Antibody Fv design against a DUF3127 protein

The Fv covered a surface of the DUF3127 domain-containing protein from Allomuricauda that ran from exposed aromatic side chains on its strands to an acidic helical stretch. Every statement about binding here rests on computed structures, and neither structures nor outcomes were measured.

Target sequence: MDIDIIGVVHHKGEIETFGQNGFQKATVTMMTVEQNPQYYPVELWQHNTDLLDDLEEGKNYKIRCGLRGRIGETQNGSRAFLSLVGWKVTPL

Starting Fv: VH: QVQLVQSGAEVKKPGASVKVSCKASGYTFTKLSIHWVRQAPGQGLEWMGWIHPKSGETNFAQIFQGRVTLTRDTSISTAYMDLNRLKSDDTAVYYCARNPRGLEDDPDYDKQVWGAGTTVTVSS VL: DIQMTQSPSSLSASVGDRVTITCQASQDIIYFVNWYQQQPGKAPKLLIYDAKRLETGVPSRFSGSGSGTDFTFTISSLQPEDIGTYYCQQGYGTHTFGGGTKLEIK

Predicted complex (target, then binder):
């Protein structure tokens, strides 16, 4: 299940490494171009962190994302969490 | 167009070391990691490690830890794999490879690219 | 390192057959599995990345599925040029190839 996030790169996060296998992730915050902007955290996982070099803050892109949902425990019981996991970038 | 050109065949004795080069052309060398994979005669593929040319960061398969060194020279777009304390079972073809990126309109990055391989023979 | 158990180790099929190859990872690797074809005397060729994504220029008869620990590679209608050895590879942290599946055409 894939969706496209279209907008401007608001912020490029740094690559974070965790676990003893060295899993890499970075978050790119995409801002939609509309009267009331929406801000979407797009995660780039593993080899897709190489796409950071193609993303410039302030520039317009389409990022194709997979939807990844999971259940996590919170102090108020279990909750669903959603990640937008980007895997293809198209400059606009 | 995009190419990874590897150094020529090597014959070594046990206990020696070997250095294989991998020269990249047709893309920006610093953008993507170079992976090293070997294949012994009649055997399957064995991943050795990767190096990211921009940072010099490396990662290795556990069985090669302490025996393999991965380096690069960004001025000549070349990656290197050094394997020391060679044993006869290190006889293999050694490949370098570069992965694609998910960048839709860039043919320089839309496919995985492999070198032709470098045969290393270790015999006593 | 994460172990990849690939099966079968060899198989023989006819042109037009559906072919299925499986890999099991020793831990959850999300979807970080690639599938490779290697023909005799050649470097490996990437066919499928991230479990289900088709590499550029790869025919649509090739597909992949699975997540977590169990992954499947499928050729929907075997062609003569598909002869070779197929490998899965995990890329969650370090990388590990499966043992390979030698595919022969009857």

HC and LC mark the binder's heavy and light chains, numbered sequentially, and unlabelled residues belong to the target. Initially, LC I30, LC Y31, LC F32 and LC Y92 gathered around target F23 and W45. Basic HC residues faced D53 and D54, while the HC CDR3 backbone paired with V89. Each round began from the best design so far, called the reference.

Round 1. HC R101->P/HC L103->Y/LC G93->Y was predicted to weaken binding. HC R101 had formed a salt bridge with D54 and a hydrogen bond to the D50 backbone, HC L103 had rested against D54, V89 and P91, and LC G93 had only grazed the target. The variant could not be placed reliably. Proline cannot replace arginine's bonds, but no change was isolated.

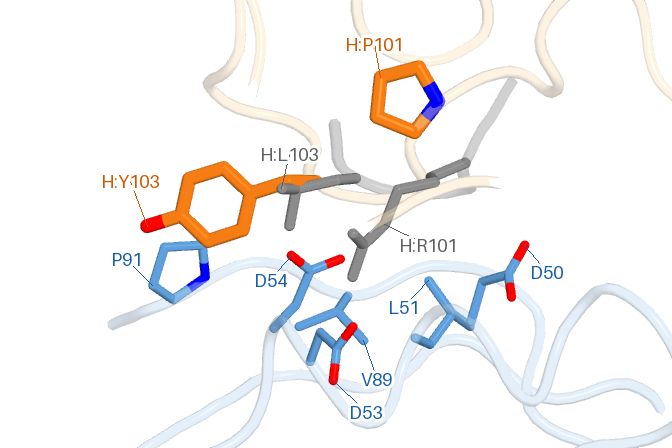
HC R101->P/HC L103->Y near target D50, D54, V89 and P91, with old side chains gray, new ones orange and target residues blue. Here and below, any dashes link polar atoms that lie close in one sampled model; the text follows the consensus of the predictions, so the two can differ.

Round 2. LC F32->S gave a predicted loss. This CDR1 phenylalanine had lain against F23, W45 and Q46. No dependable pose emerged with serine, which was probably too small and polar to cover the aromatic patch.

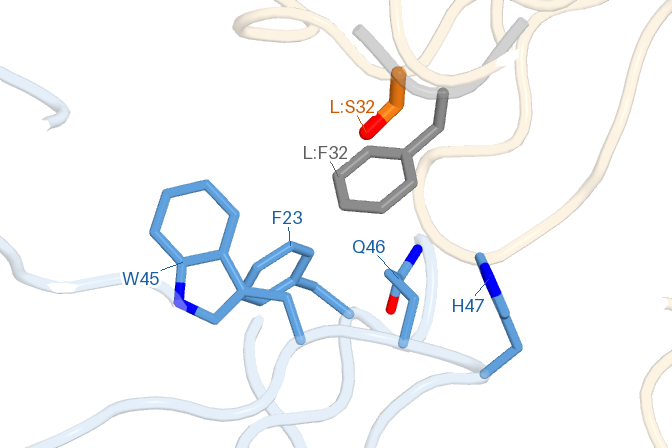
LC F32->S beside target F23, W45, Q46 and H47.

Round 3. With HC E57->L/LC K52->Y, the modelled interface deteriorated. These CDR2 residues had only brushed Q24 and M1, respectively. Such marginal contacts did not explain the loss, and the variant's placement was uncertain.

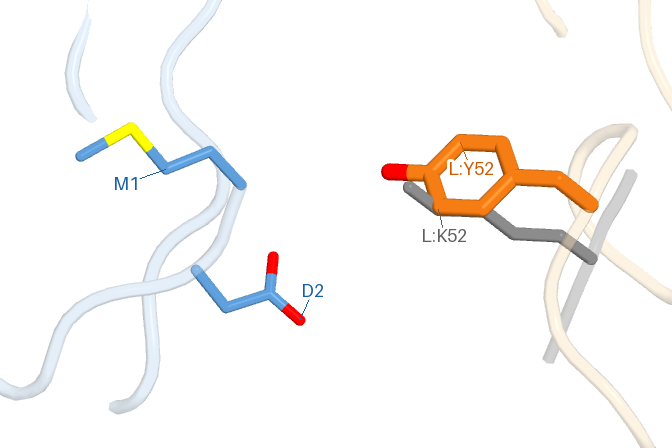
LC K52->Y beside target M1 and D2.

Round 4. The predicted effect of LC R53->F was negative. The CDR2 arginine had paired with D2 while leaning on W87. Phenylalanine's contacts could not be established, but it cannot form a salt bridge, so the missing charge was a likely cause.

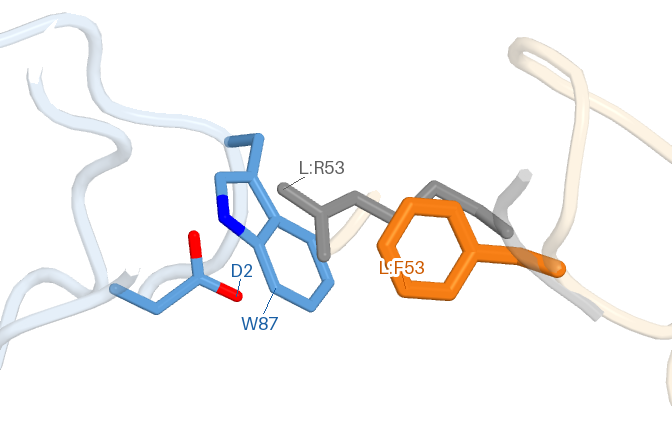
LC R53->F with target D2 and W87.

Round 5. LC F32->Y/LC Y92->D brought a predicted loss. Both original rings had touched F23, with LC F32 also covering W45 and Q46, and LC Y92 meeting N21. The new pose was unreliable. Either the added hydroxyl or the exchange of a ring for a carboxylate could have disturbed this packing.

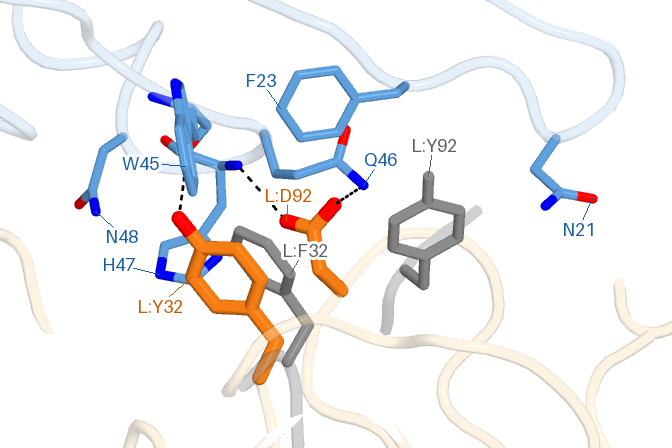
LC F32->Y/LC Y92->D near target N21, F23, W45 and Q46.

Round 6. HC L103->I was predicted to strengthen binding and became the reference. Leucine at this CDR3 position had contacted D54, V89 and P91, whereas isoleucine met L51 and D54. HC E104 stopped packing against K88. Branching closer to the backbone may have fitted the helical side of the site better.

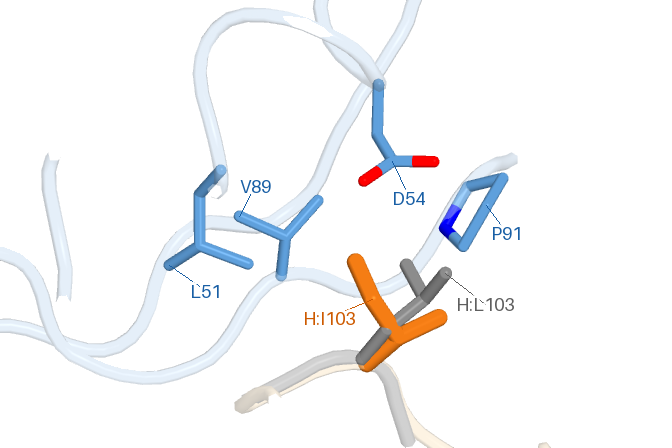
HC L103->I among target L51, D54, V89 and P91.

Round 7. LC I30->G produced a large predicted loss. The CDR1 isoleucine had been nestled against W45 and R68, and the variant had no trustworthy pose. Glycine probably gave up that nonpolar cover and may also have loosened the loop.

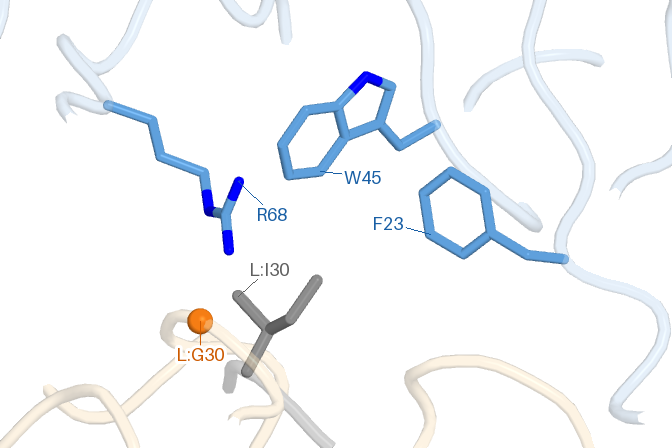
LC I30->G near target F23, W45 and R68.

Round 8. HC E57->H/LC Y31->F was predicted to weaken binding. In the reference, HC E57 was hydrogen-bonded to Q24 and LC Y31 sat against W45. The new contacts were uncertain. Since phenylalanine retains the ring, disruption of the Q24 bond was a plausible cause, though not one tested alone.

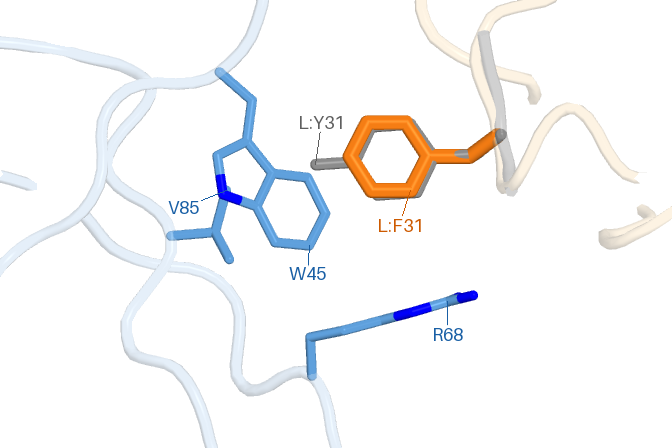
LC Y31->F beside target W45, R68 and V85.

Round 9. For HC E57->D/LC R53->T, the predicted effect was negative. No convincing complex was obtained. Aspartate may have been too short to reach Q24, and threonine lacked the charge and length with which arginine had engaged D2 and W87. Either change could have contributed.

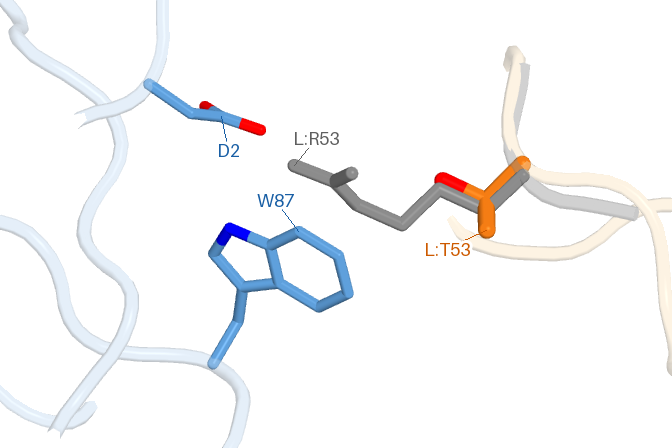
LC R53->T with target D2 and W87.

Round 10. After HC L32->G/LC F32->G/LC T94->I, the modelled interface deteriorated. HC L32 had rested on D50, LC F32 had covered F23, W45 and Q46, and LC T94 had shared a backbone hydrogen bond with N21. The glycines presumably removed useful packing, but the pose was doubtful and the effects inseparable.

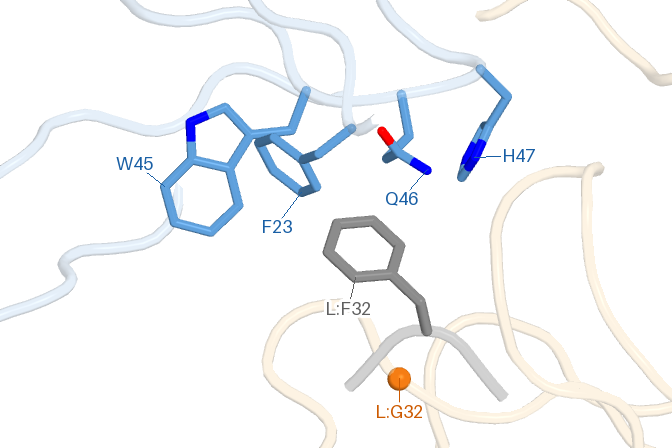
LC F32->G, laid onto the earlier design's pose, near target F23, W45, Q46 and H47.

Round 11. HC E57->D/HC I103->S/LC F32->L led to a predicted loss. The changes affected the hydrogen bond to Q24, the packing against L51 and D54, and the ring over F23, W45 and Q46. Smaller side chains may have filled these sites less well, although no reliable pose showed which mattered.

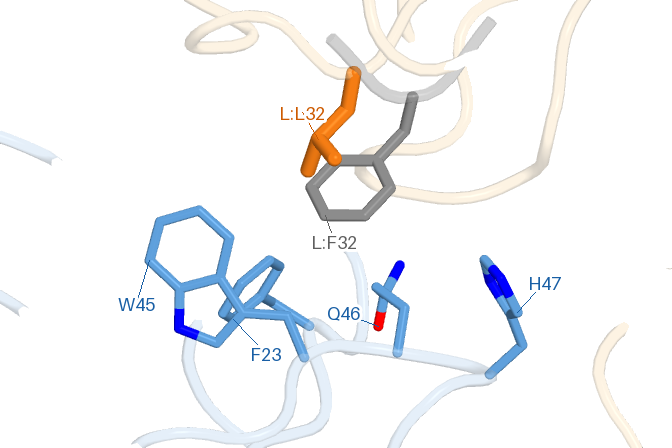
LC F32->L beside target F23, W45, Q46 and H47.

Round 12. HC L32->D/HC I103->T was predicted to weaken binding greatly. HC L32 had lain against D50, and HC I103 against L51 and D54. The variant's placement was unresolved. Aspartate may have been repelled by the acidic helix, while threonine kept isoleucine's branching but offered less nonpolar surface.

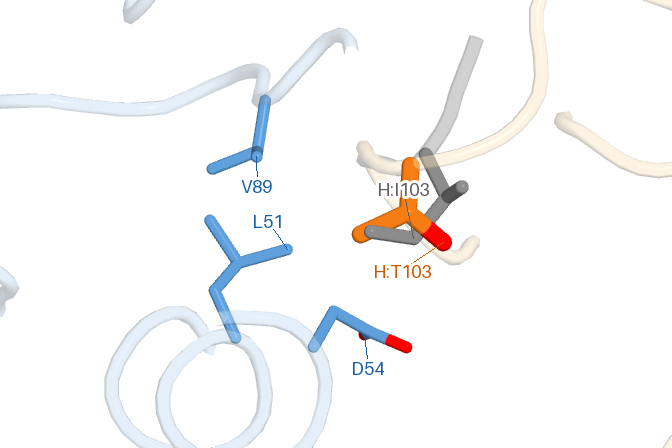
HC I103->T near target L51, D54 and V89.

Round 13. With LC G91->I, the modelled interface improved, and the change was carried forward. The CDR3 glycine had made a backbone hydrogen bond to Q46, whereas isoleucine only skimmed Q46 and H47. These contacts did not account for the gain.

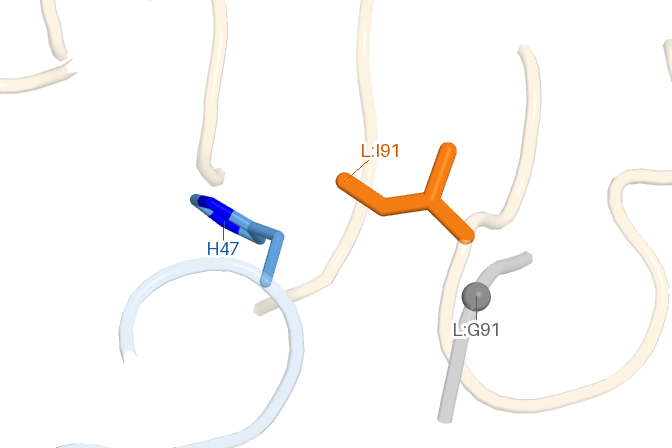
LC G91->I beside target H47.

Round 14. LC F32->S, repeated on the updated reference, gave a large predicted loss. By then the ring reached H47 as well as F23, W45 and Q46. Serine again yielded no credible pose, supporting the inference that this patch favored a broad nonpolar face.

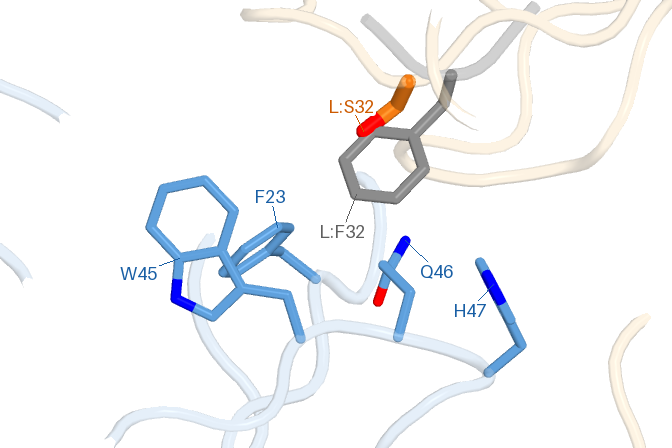
LC F32->S among target F23, W45, Q46 and H47.

Round 15. HC H52->K/LC Y92->W brought a predicted gain and became the reference. The HC CDR2 histidine had hardly reached D50, but lysine formed a salt bridge with it. Tryptophan kept tyrosine's packing against N21 and F23 and its backbone bond to Q46, adding packing against Q46 and a hydrogen bond to the N21 backbone. Elsewhere, HC R101 settled against D54, LC Q27 against N21 and LC Y49 against W87. HC K31 lost its salt bridge with D54, HC I103 its packing with L51, and HC E104 its packing with T90. The complementary charge, the larger ring or both may have helped.

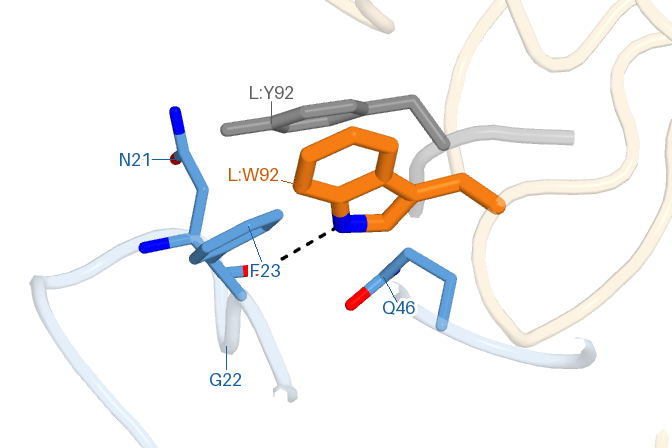
LC Y92->W near target N21, G22, F23 and Q46.

Round 16. The predicted effect of LC Y31->F/LC Y49->W/LC I91->V was positive, and all three were kept. Each retained its partners: W45 and R68 for LC F31, W87 for the framework residue LC W49, and a glancing touch of H47 for LC V91. LC D50 lost its hydrogen bond to H47. Tryptophan may have covered W87 more fully, but the contacts offered no clear explanation.

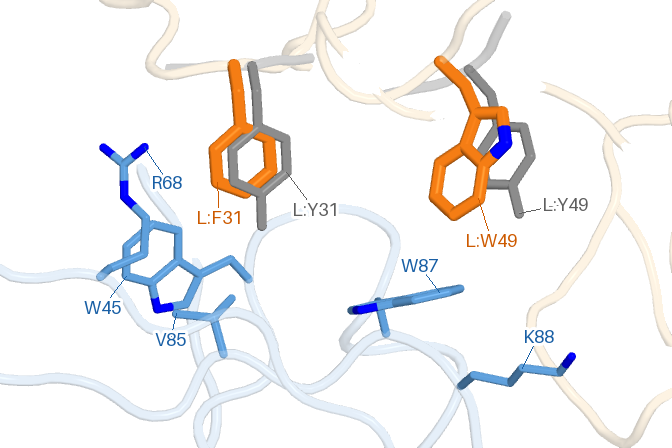
LC Y31->F/LC Y49->W near target W45, R68 and W87.

The round 16 design was the best overall, with a confidently modelled interface and a large predicted gain over the start. It carried HC H52->K/HC L103->I and LC Y31->F/LC Y49->W/LC G91->V/LC Y92->W.

Final Fv: VH: QVQLVQSGAEVKKPGASVKVSCKASGYTFTKLSIHWVRQAPGQGLEWMGWIKPKSGETNFAQIFQGRVTLTRDTSISTAYMDLNRLKSDDTAVYYCARNPRGIEDDPDYDKQVWGAGTTVTVSS VL: DIQMTQSPSSLSASVGDRVTITCQASQDIIFFVNWYQQQPGKAPKLLIWDAKRLETGVPSRFSGSGSGTDFTFTISSLQPEDIGTYYCQQVWGTHTFGGGTKLEIK

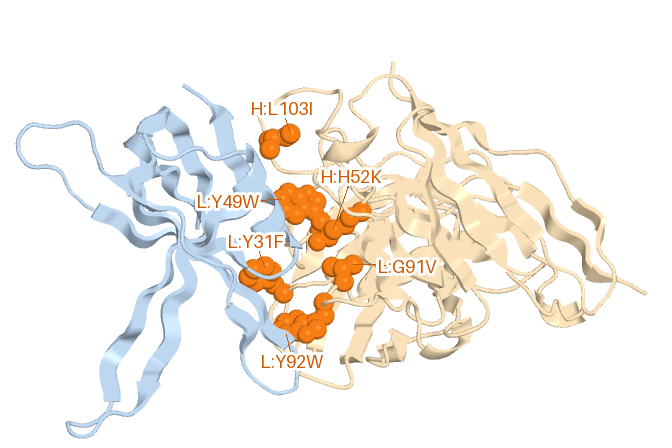
The whole final complex, with the target pale blue, the binder pale orange and side chains that differ from the start as orange spheres.

Over the target's aromatic surface, the predictions favored substantial nonpolar side chains, most clearly LC I30 and LC F32 around F23, W45 and Q46. They also favored LC R53, which met both D2 and W87. LC F31, LC W49 and LC W92 extended the aromatic cover, although each arrived with other changes. At LC 91, a branched aliphatic residue was preferred to glycine for unclear reasons.

At the acidic helix, the predictions favored isoleucine at HC 103. With less direct support, they favored positive charges at HC 52 and HC 101, facing D50 and D54. The best model also paired the HC G102 and HC E104 backbones with V89, and HC D105 with K88. The clearest changes to avoid were stripping the bulk from LC I30 or LC F32 and removing the charge of LC R53. Combined changes also argued tentatively against acids at HC 32 or LC 92, small polar residues at HC 103, and replacing HC E57.